Side-chain changes in a nanobody against cold shock-like protein CspD

The target is the cold shock-like protein CspD from unclassified Porticoccaceae, possibly a single domain of it. The site is a strand surface with adjoining loops, where aromatic side chains lie among charged ones. All structures and binding outcomes here are computational predictions, and none has been measured.

Target sequence: MADTGRVKWFSNDRGFGFIEPDNGERELFAHHQNIIMEGYKTLKCFQRVTYDVEQGENGRHAVNIIPHETPKPPKRSDTSTEKTSEPDI

Starting nanobody: QVQLVESGGGLVQAGASLRLSCAASGSINDDDVPFMGWYRQAPGKQRELVAAIVFEDGETNYADSVKGRFTISRDRAKNMVYLQMNSLKPEDTAVYYCNFNSAEGFILEESWGQGTQVTVSS

Numbering is sequential along each chain rather than by an antibody scheme. Initially, nanobody P34 and F35 in CDR1 lie against target W9, CDR2 reaches target S11, C45 and F46, and CDR3 covers target K8, F16, F18 and F29. Each step changes the nanobody and is compared with the best design so far.

The first step, A52G+E56P+N101T+F106P, leaves predicted binding essentially unchanged and is not kept. In CDR2, P56 gives up hydrogen bonds to target S11 and N12 but removes a negative charge near target D13, effects that may offset each other. In CDR3, T101 still bonds to target K8, while P106 trades target F16 for N58.

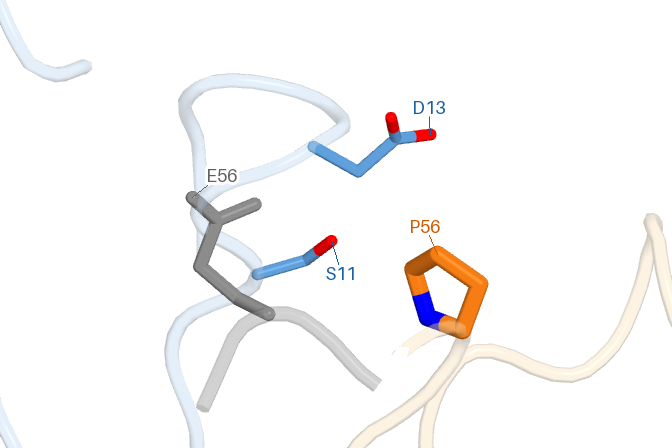
E56P near target S11 and D13, with the old binder laid onto the new pose (old side chain gray, new orange, target blue). Here and below, any dashes link polar atoms that lie close in one sampled model; only those that persist from model to model count as bonds in the text.

N61F+L108F+E110R brings a large predicted loss, with no reliable binding pose. E110 had formed a salt bridge with target K8, which arginine would probably repel. The phenylalanines might also crowd target C45 and F46 at position 61 and target F18 at position 108.

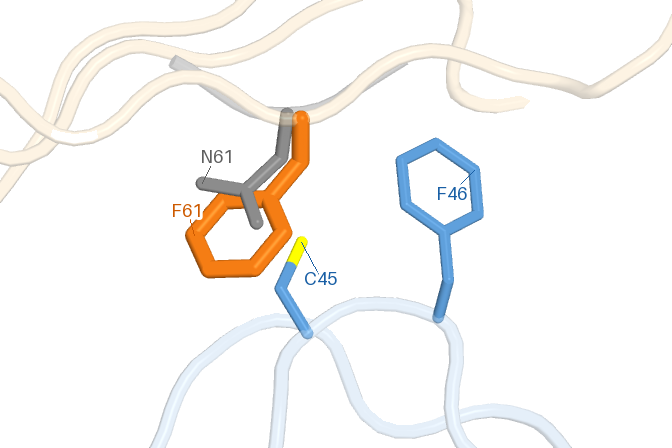
N61F, overlaid on the earlier pose, with target C45 and F46.

V33L+N101S+F106Y improves predicted binding and becomes the best design so far. S101 keeps the hydrogen bond to target W9 but lets go of K8, and Y106 lies against target F29 and N58 instead of F16 and F29. Nanobody A103 now reaches target F18, and L108 reaches K8 and W9. This closer CDR3 fit may outweigh the lost backbone bonds to target R14; L33 makes no lasting contact here.

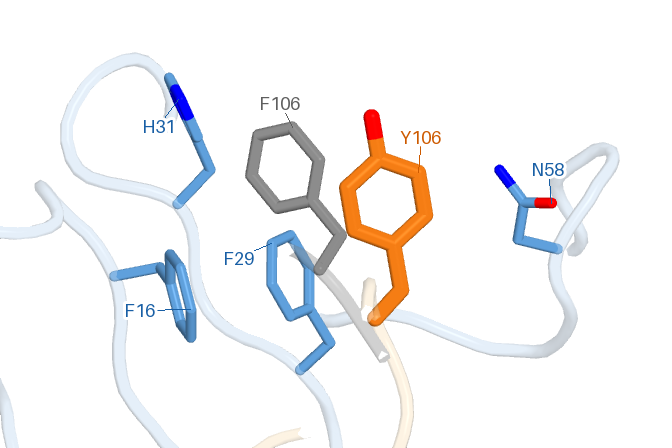
F106Y with target F16, F29, H31 and N58.

V54G+T60P+L108S ranks far lower. S108 hydrogen-bonds to target E27 but no longer covers K8 and W9, and G54 leaves target C45. The bonds from nanobody Y39 to target K8 and from S101 to W9 also disappear. Position 60 has no stable target contact, though proline could distort CDR2.

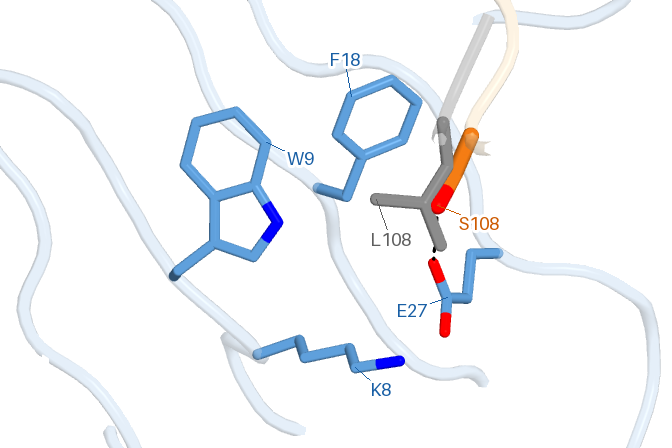
L108S with target K8, W9, F18 and E27.

With E56L+A103L+Y106W, predicted binding is sharply reduced and the model cannot place the nanobody with confidence. Leucine cannot reproduce the hydrogen bonds of E56 to the target's S11–D13 segment. A103 had nestled against target W9, F16 and F18, where a larger residue may not fit.

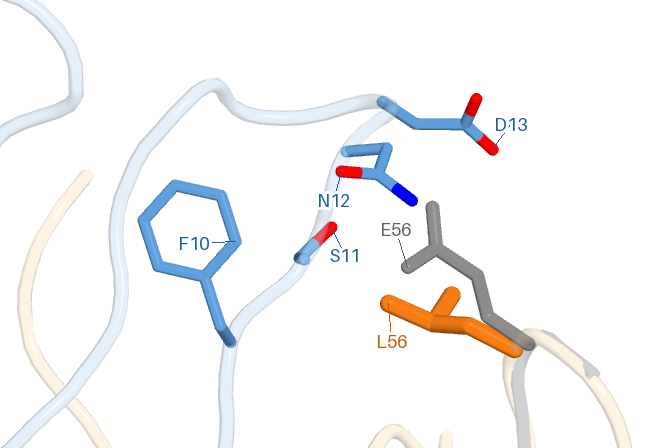
E56L, overlaid on the earlier pose, with target F10, S11, N12 and D13.

F35T+E56S+S101D is predicted to bind far more weakly, and its pose is uncertain. Threonine offers much less surface than F35 to target K8 and W9, serine may fall short of target S11, and aspartate adds a charge beside the target's W9 ring.

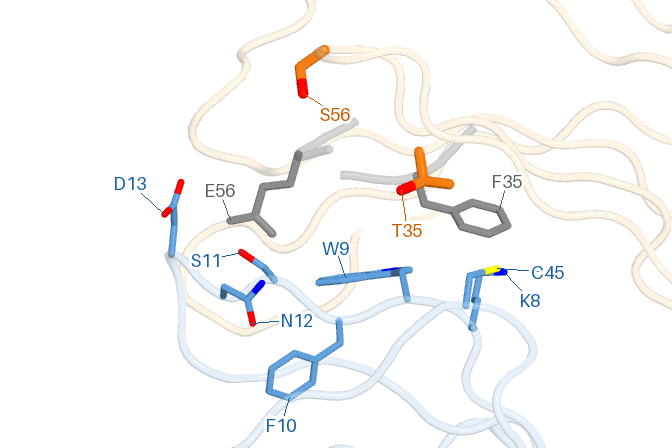
E56S and F35T, overlaid on the earlier pose, with target K8 through D13 and C45.

V54W+Y106V+L108H gives a large predicted loss without a dependable pose. It puts a bulky ring beside target C45, removes the ring lying on target F29, and makes the contact with target K8, W9 and F18 more polar. Any of these could be responsible.

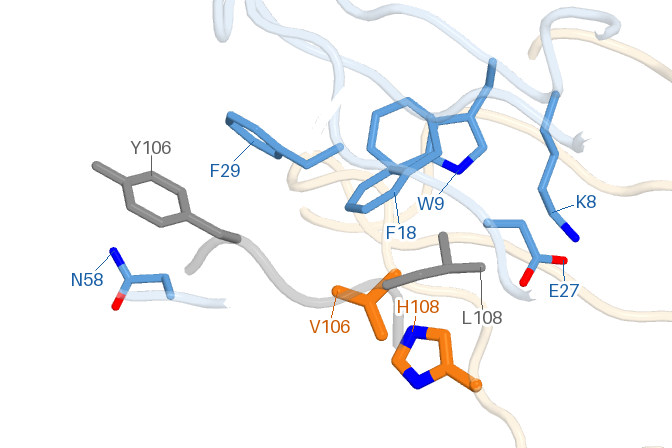
Y106V and L108H, overlaid on the earlier pose, with target K8, W9, F18, E27, F29 and N58.

For S102Y+Y106F+L108I, predicted binding is reduced. F106 keeps the tyrosine's partners, target F29 and N58, and Y102 only grazes target W9, as serine did. The visible difference is that I108, which branches closer to the backbone than leucine, loses contact with target W9.

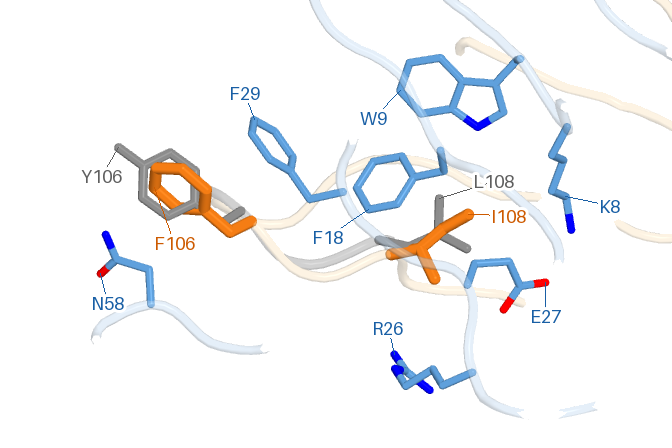
L108I and Y106F with target K8, W9, F18, R26, E27, F29 and N58.

P34Y+E56L+S101Y ranks much lower and yields no convincing complex. Two compact residues next to target W9 become large rings, plausibly overcrowding it, while the polar contacts of E56 with the target's S11 loop are again removed.

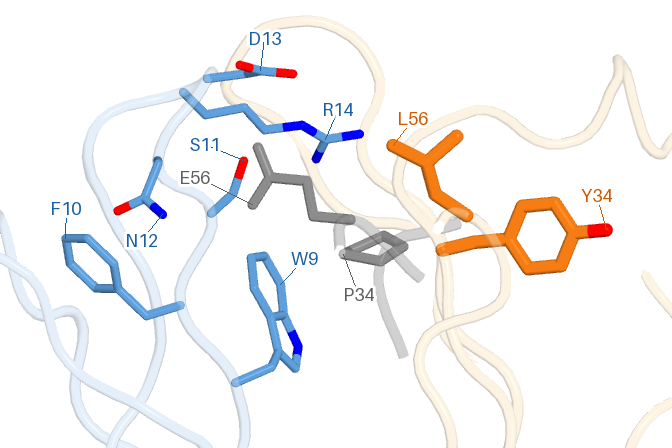
E56L and P34Y, overlaid on the earlier pose, with target W9 through R14.

F35L+E56P+Y106D causes a steep predicted loss, leaving the pose unresolved. Since E56P appeared in an earlier neutral combination, suspicion falls more on the lost rings: F35 against target K8 and W9, and Y106 against target F29, a poor partner for aspartate.

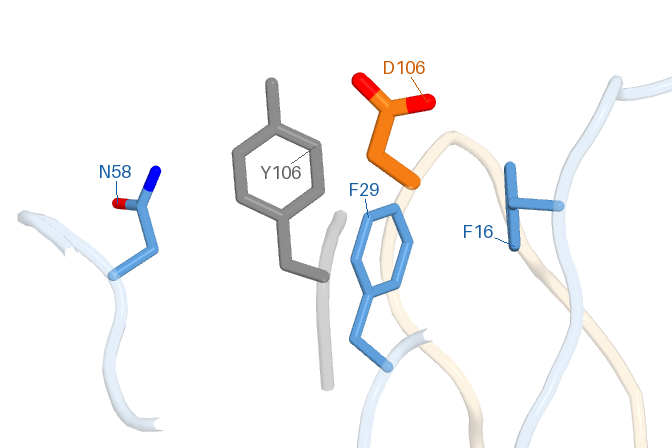
Y106D, overlaid on the earlier pose, with target F16, F29 and N58.

F35P+E56S+I107T+L108S is predicted to bind much more weakly, with no trustworthy pose. Positions 35 and 108 both shrink, which would strip cover from target K8 and W9, and proline may also bend CDR1. I107 had only brushed target F18.

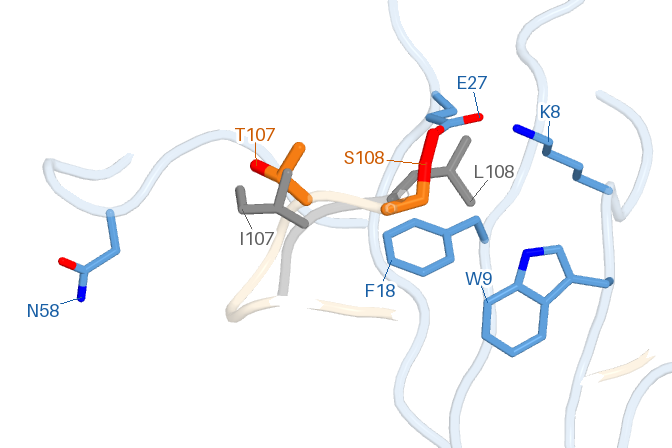
L108S and I107T with target K8, W9, F18, E27 and N58.

N61D+S102H+L108M ranks lower. D61 holds target F46 but loses C45, and H102 remains marginal to target W9. Like isoleucine, M108 touches target K8, F18 and E27 while missing W9, so thinner packing may explain the result.

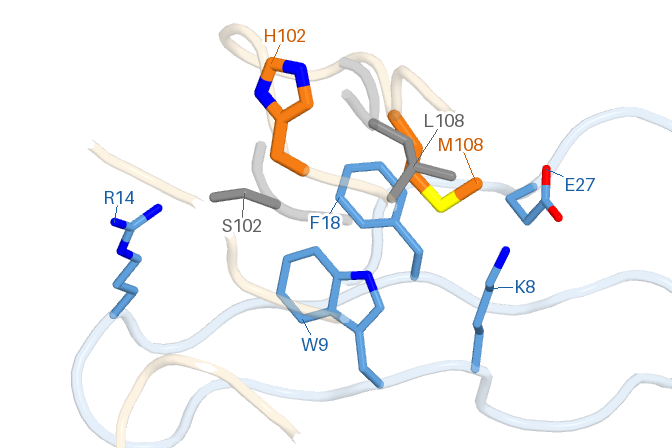
L108M and S102H with target K8, W9, R14, F18 and E27.

P34G+L108S+E110N produces a predicted gain and is carried forward. N110 replaces the salt bridge to target K8 with hydrogen bonds to both K8 and E27, removing a like charge near E27. S108 also bonds to target E27 and stays on F18, while G34 largely withdraws from target W9. Serine at 108 featured in two large losses, so it may need these companions, and contact from 108 to target W9 is evidently dispensable.

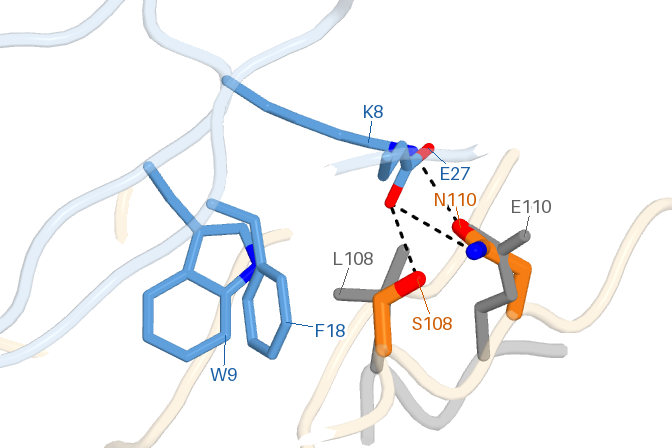
L108S and E110N with target K8, W9, F18 and E27.

F35T+S101A+A103K greatly reduces predicted binding, and no pose is well supported. Lysine puts a long, charged chain where alanine met target W9, F16 and F18, and threonine again shrinks the cover over target K8 and W9. S101 had only light contacts to lose.

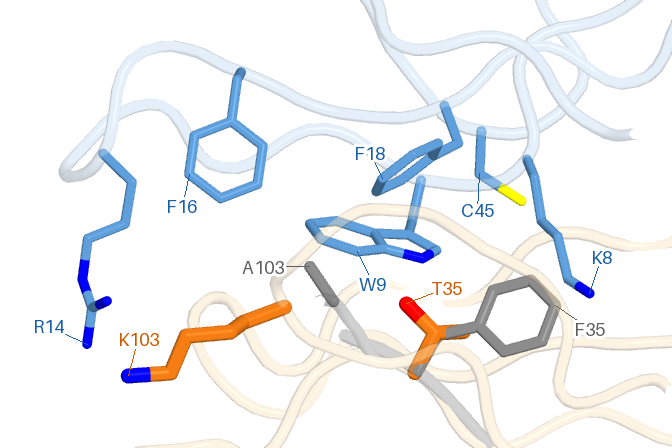
F35T and A103K, overlaid on the earlier pose, with target K8, W9, R14, F16, F18 and C45.

V54Y+E56G+S101D+I107T ranks far lower, despite new contacts. Y54 reaches target W9 and bonds to S11, and D101 forms a salt bridge with target K8 and a hydrogen bond with W9. However, D101 also sits near the negative target E27, G56 abandons the target's S11 loop, and S108 packs less against E27. These costs may dominate.

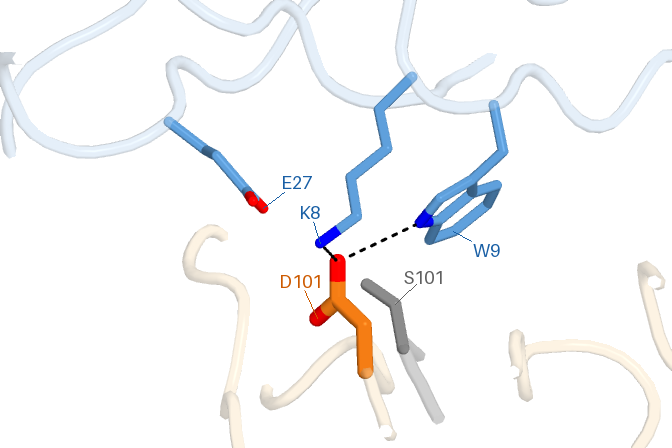
S101D with target K8, W9 and E27.

S102N+Y106D+N110Y leads to a large predicted loss and an undetermined pose. Aspartate again replaces the ring on target F29, and tyrosine is probably too bulky to bridge target K8 and E27 as N110 did.

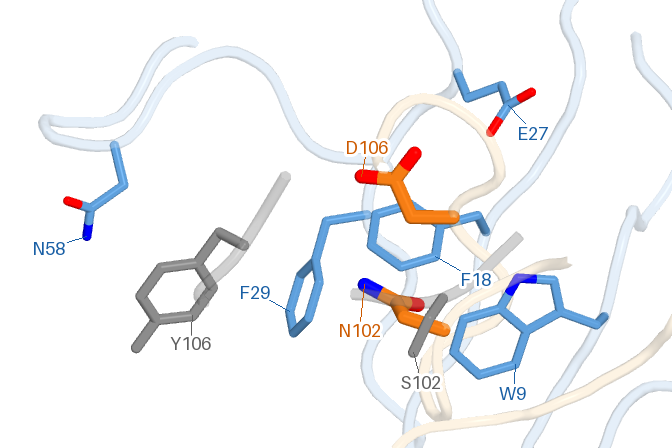
Y106D and S102N, overlaid on the earlier pose, with target W9, F18, E27, F29 and N58.

F35M+V54G+S102R+I107T is predicted to bind more tightly and becomes the best design so far. Flexible, nonpolar M35 preserves packing on target K8 and W9. G54 and R102 make no persistent contact, T107 skims target F18 and R26, and E56 loses its bonds to the backbone of target N12 and D13. The contacts do not explain the gain.

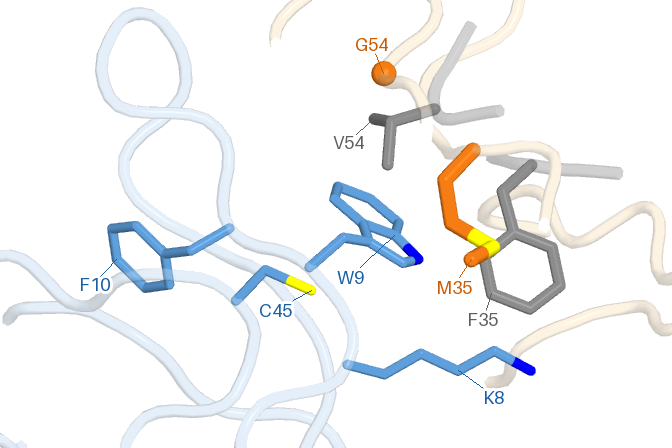
F35M and V54G with target K8, W9, F10 and C45.

After G34Q+S101L+A103P, predicted binding is strongly reduced and no firm pose emerges. All three original residues are small and border target W9. Larger side chains may not fit there, and proline could reshape CDR3 where it meets target F16.

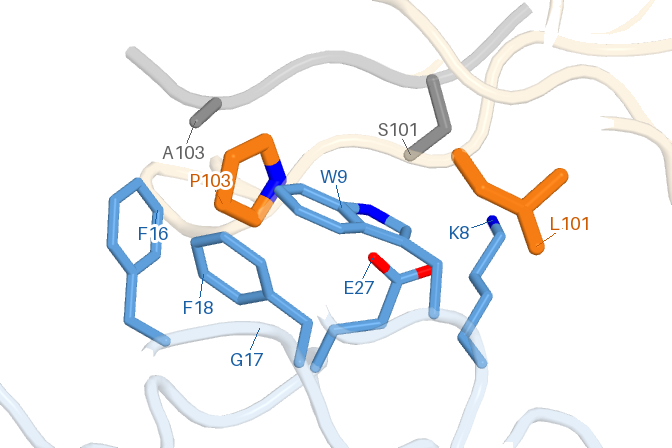
A103P and S101L, overlaid on the earlier pose, with target K8, W9, F16, G17, F18 and E27.

N61Y+S101P+S108P+N110K also ranks far lower, without a credible pose. It removes the side chains that hydrogen-bond to target K44 (N61), E27 (S108) and both K8 and E27 (N110). Lysine may repel target K8, and two prolines would constrain CDR3.

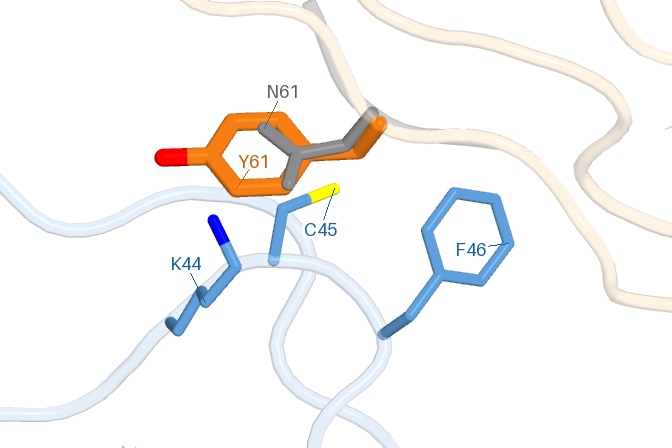
N61Y, overlaid on the earlier pose, with target K44, C45 and F46.

The best design overall combines V33L+N101S+F106Y, P34G+L108S+E110N and F35M+V54G+S102R+I107T. It ranks far higher than the start and has a confidently predicted interface.

Final nanobody: QVQLVESGGGLVQAGASLRLSCAASGSINDDDLGMMGWYRQAPGKQRELVAAIGFEDGETNYADSVKGRFTISRDRAKNMVYLQMNSLKPEDTAVYYCNFSRAEGYTSENSWGQGTQVTVSS

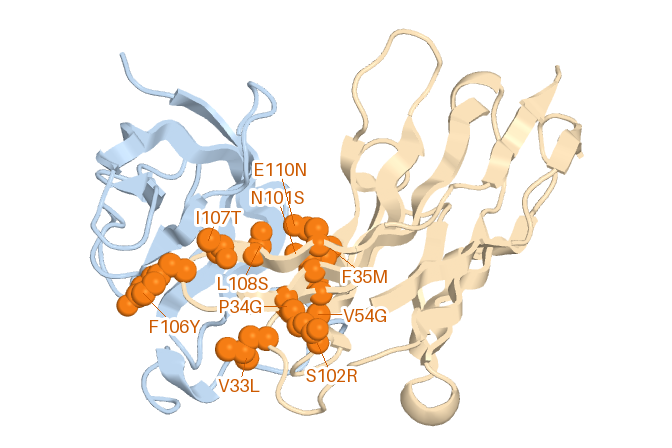
The final complex, target pale blue and binder pale orange, with side chains that differ from the start as orange spheres.

Because changes came in groups, preferences at single positions remain inferences. The predictions favor nonpolar cover for the target's aromatic face: nanobody L33 on target W9, R14 and F16, methionine or phenylalanine at 35 on K8 and W9, a small alanine at 103 on W9 and F16, and tyrosine at 106 on F29. Framework L49 and A63 join N61 against target F46.

Around target K8 and E27, they favor neutral hydrogen-bonding side chains: nanobody Y39 and N99 for K8, S108 for E27, and N110 for both. At the edges, nanobody E56 bonds to target S11, while E59 and N61 engage target K44. The predictions argue against bulk at nanobody positions 34, 101 and 103, rings at 61, threonine or proline at 35, aspartate at 101 or 106, and positive charge at 110.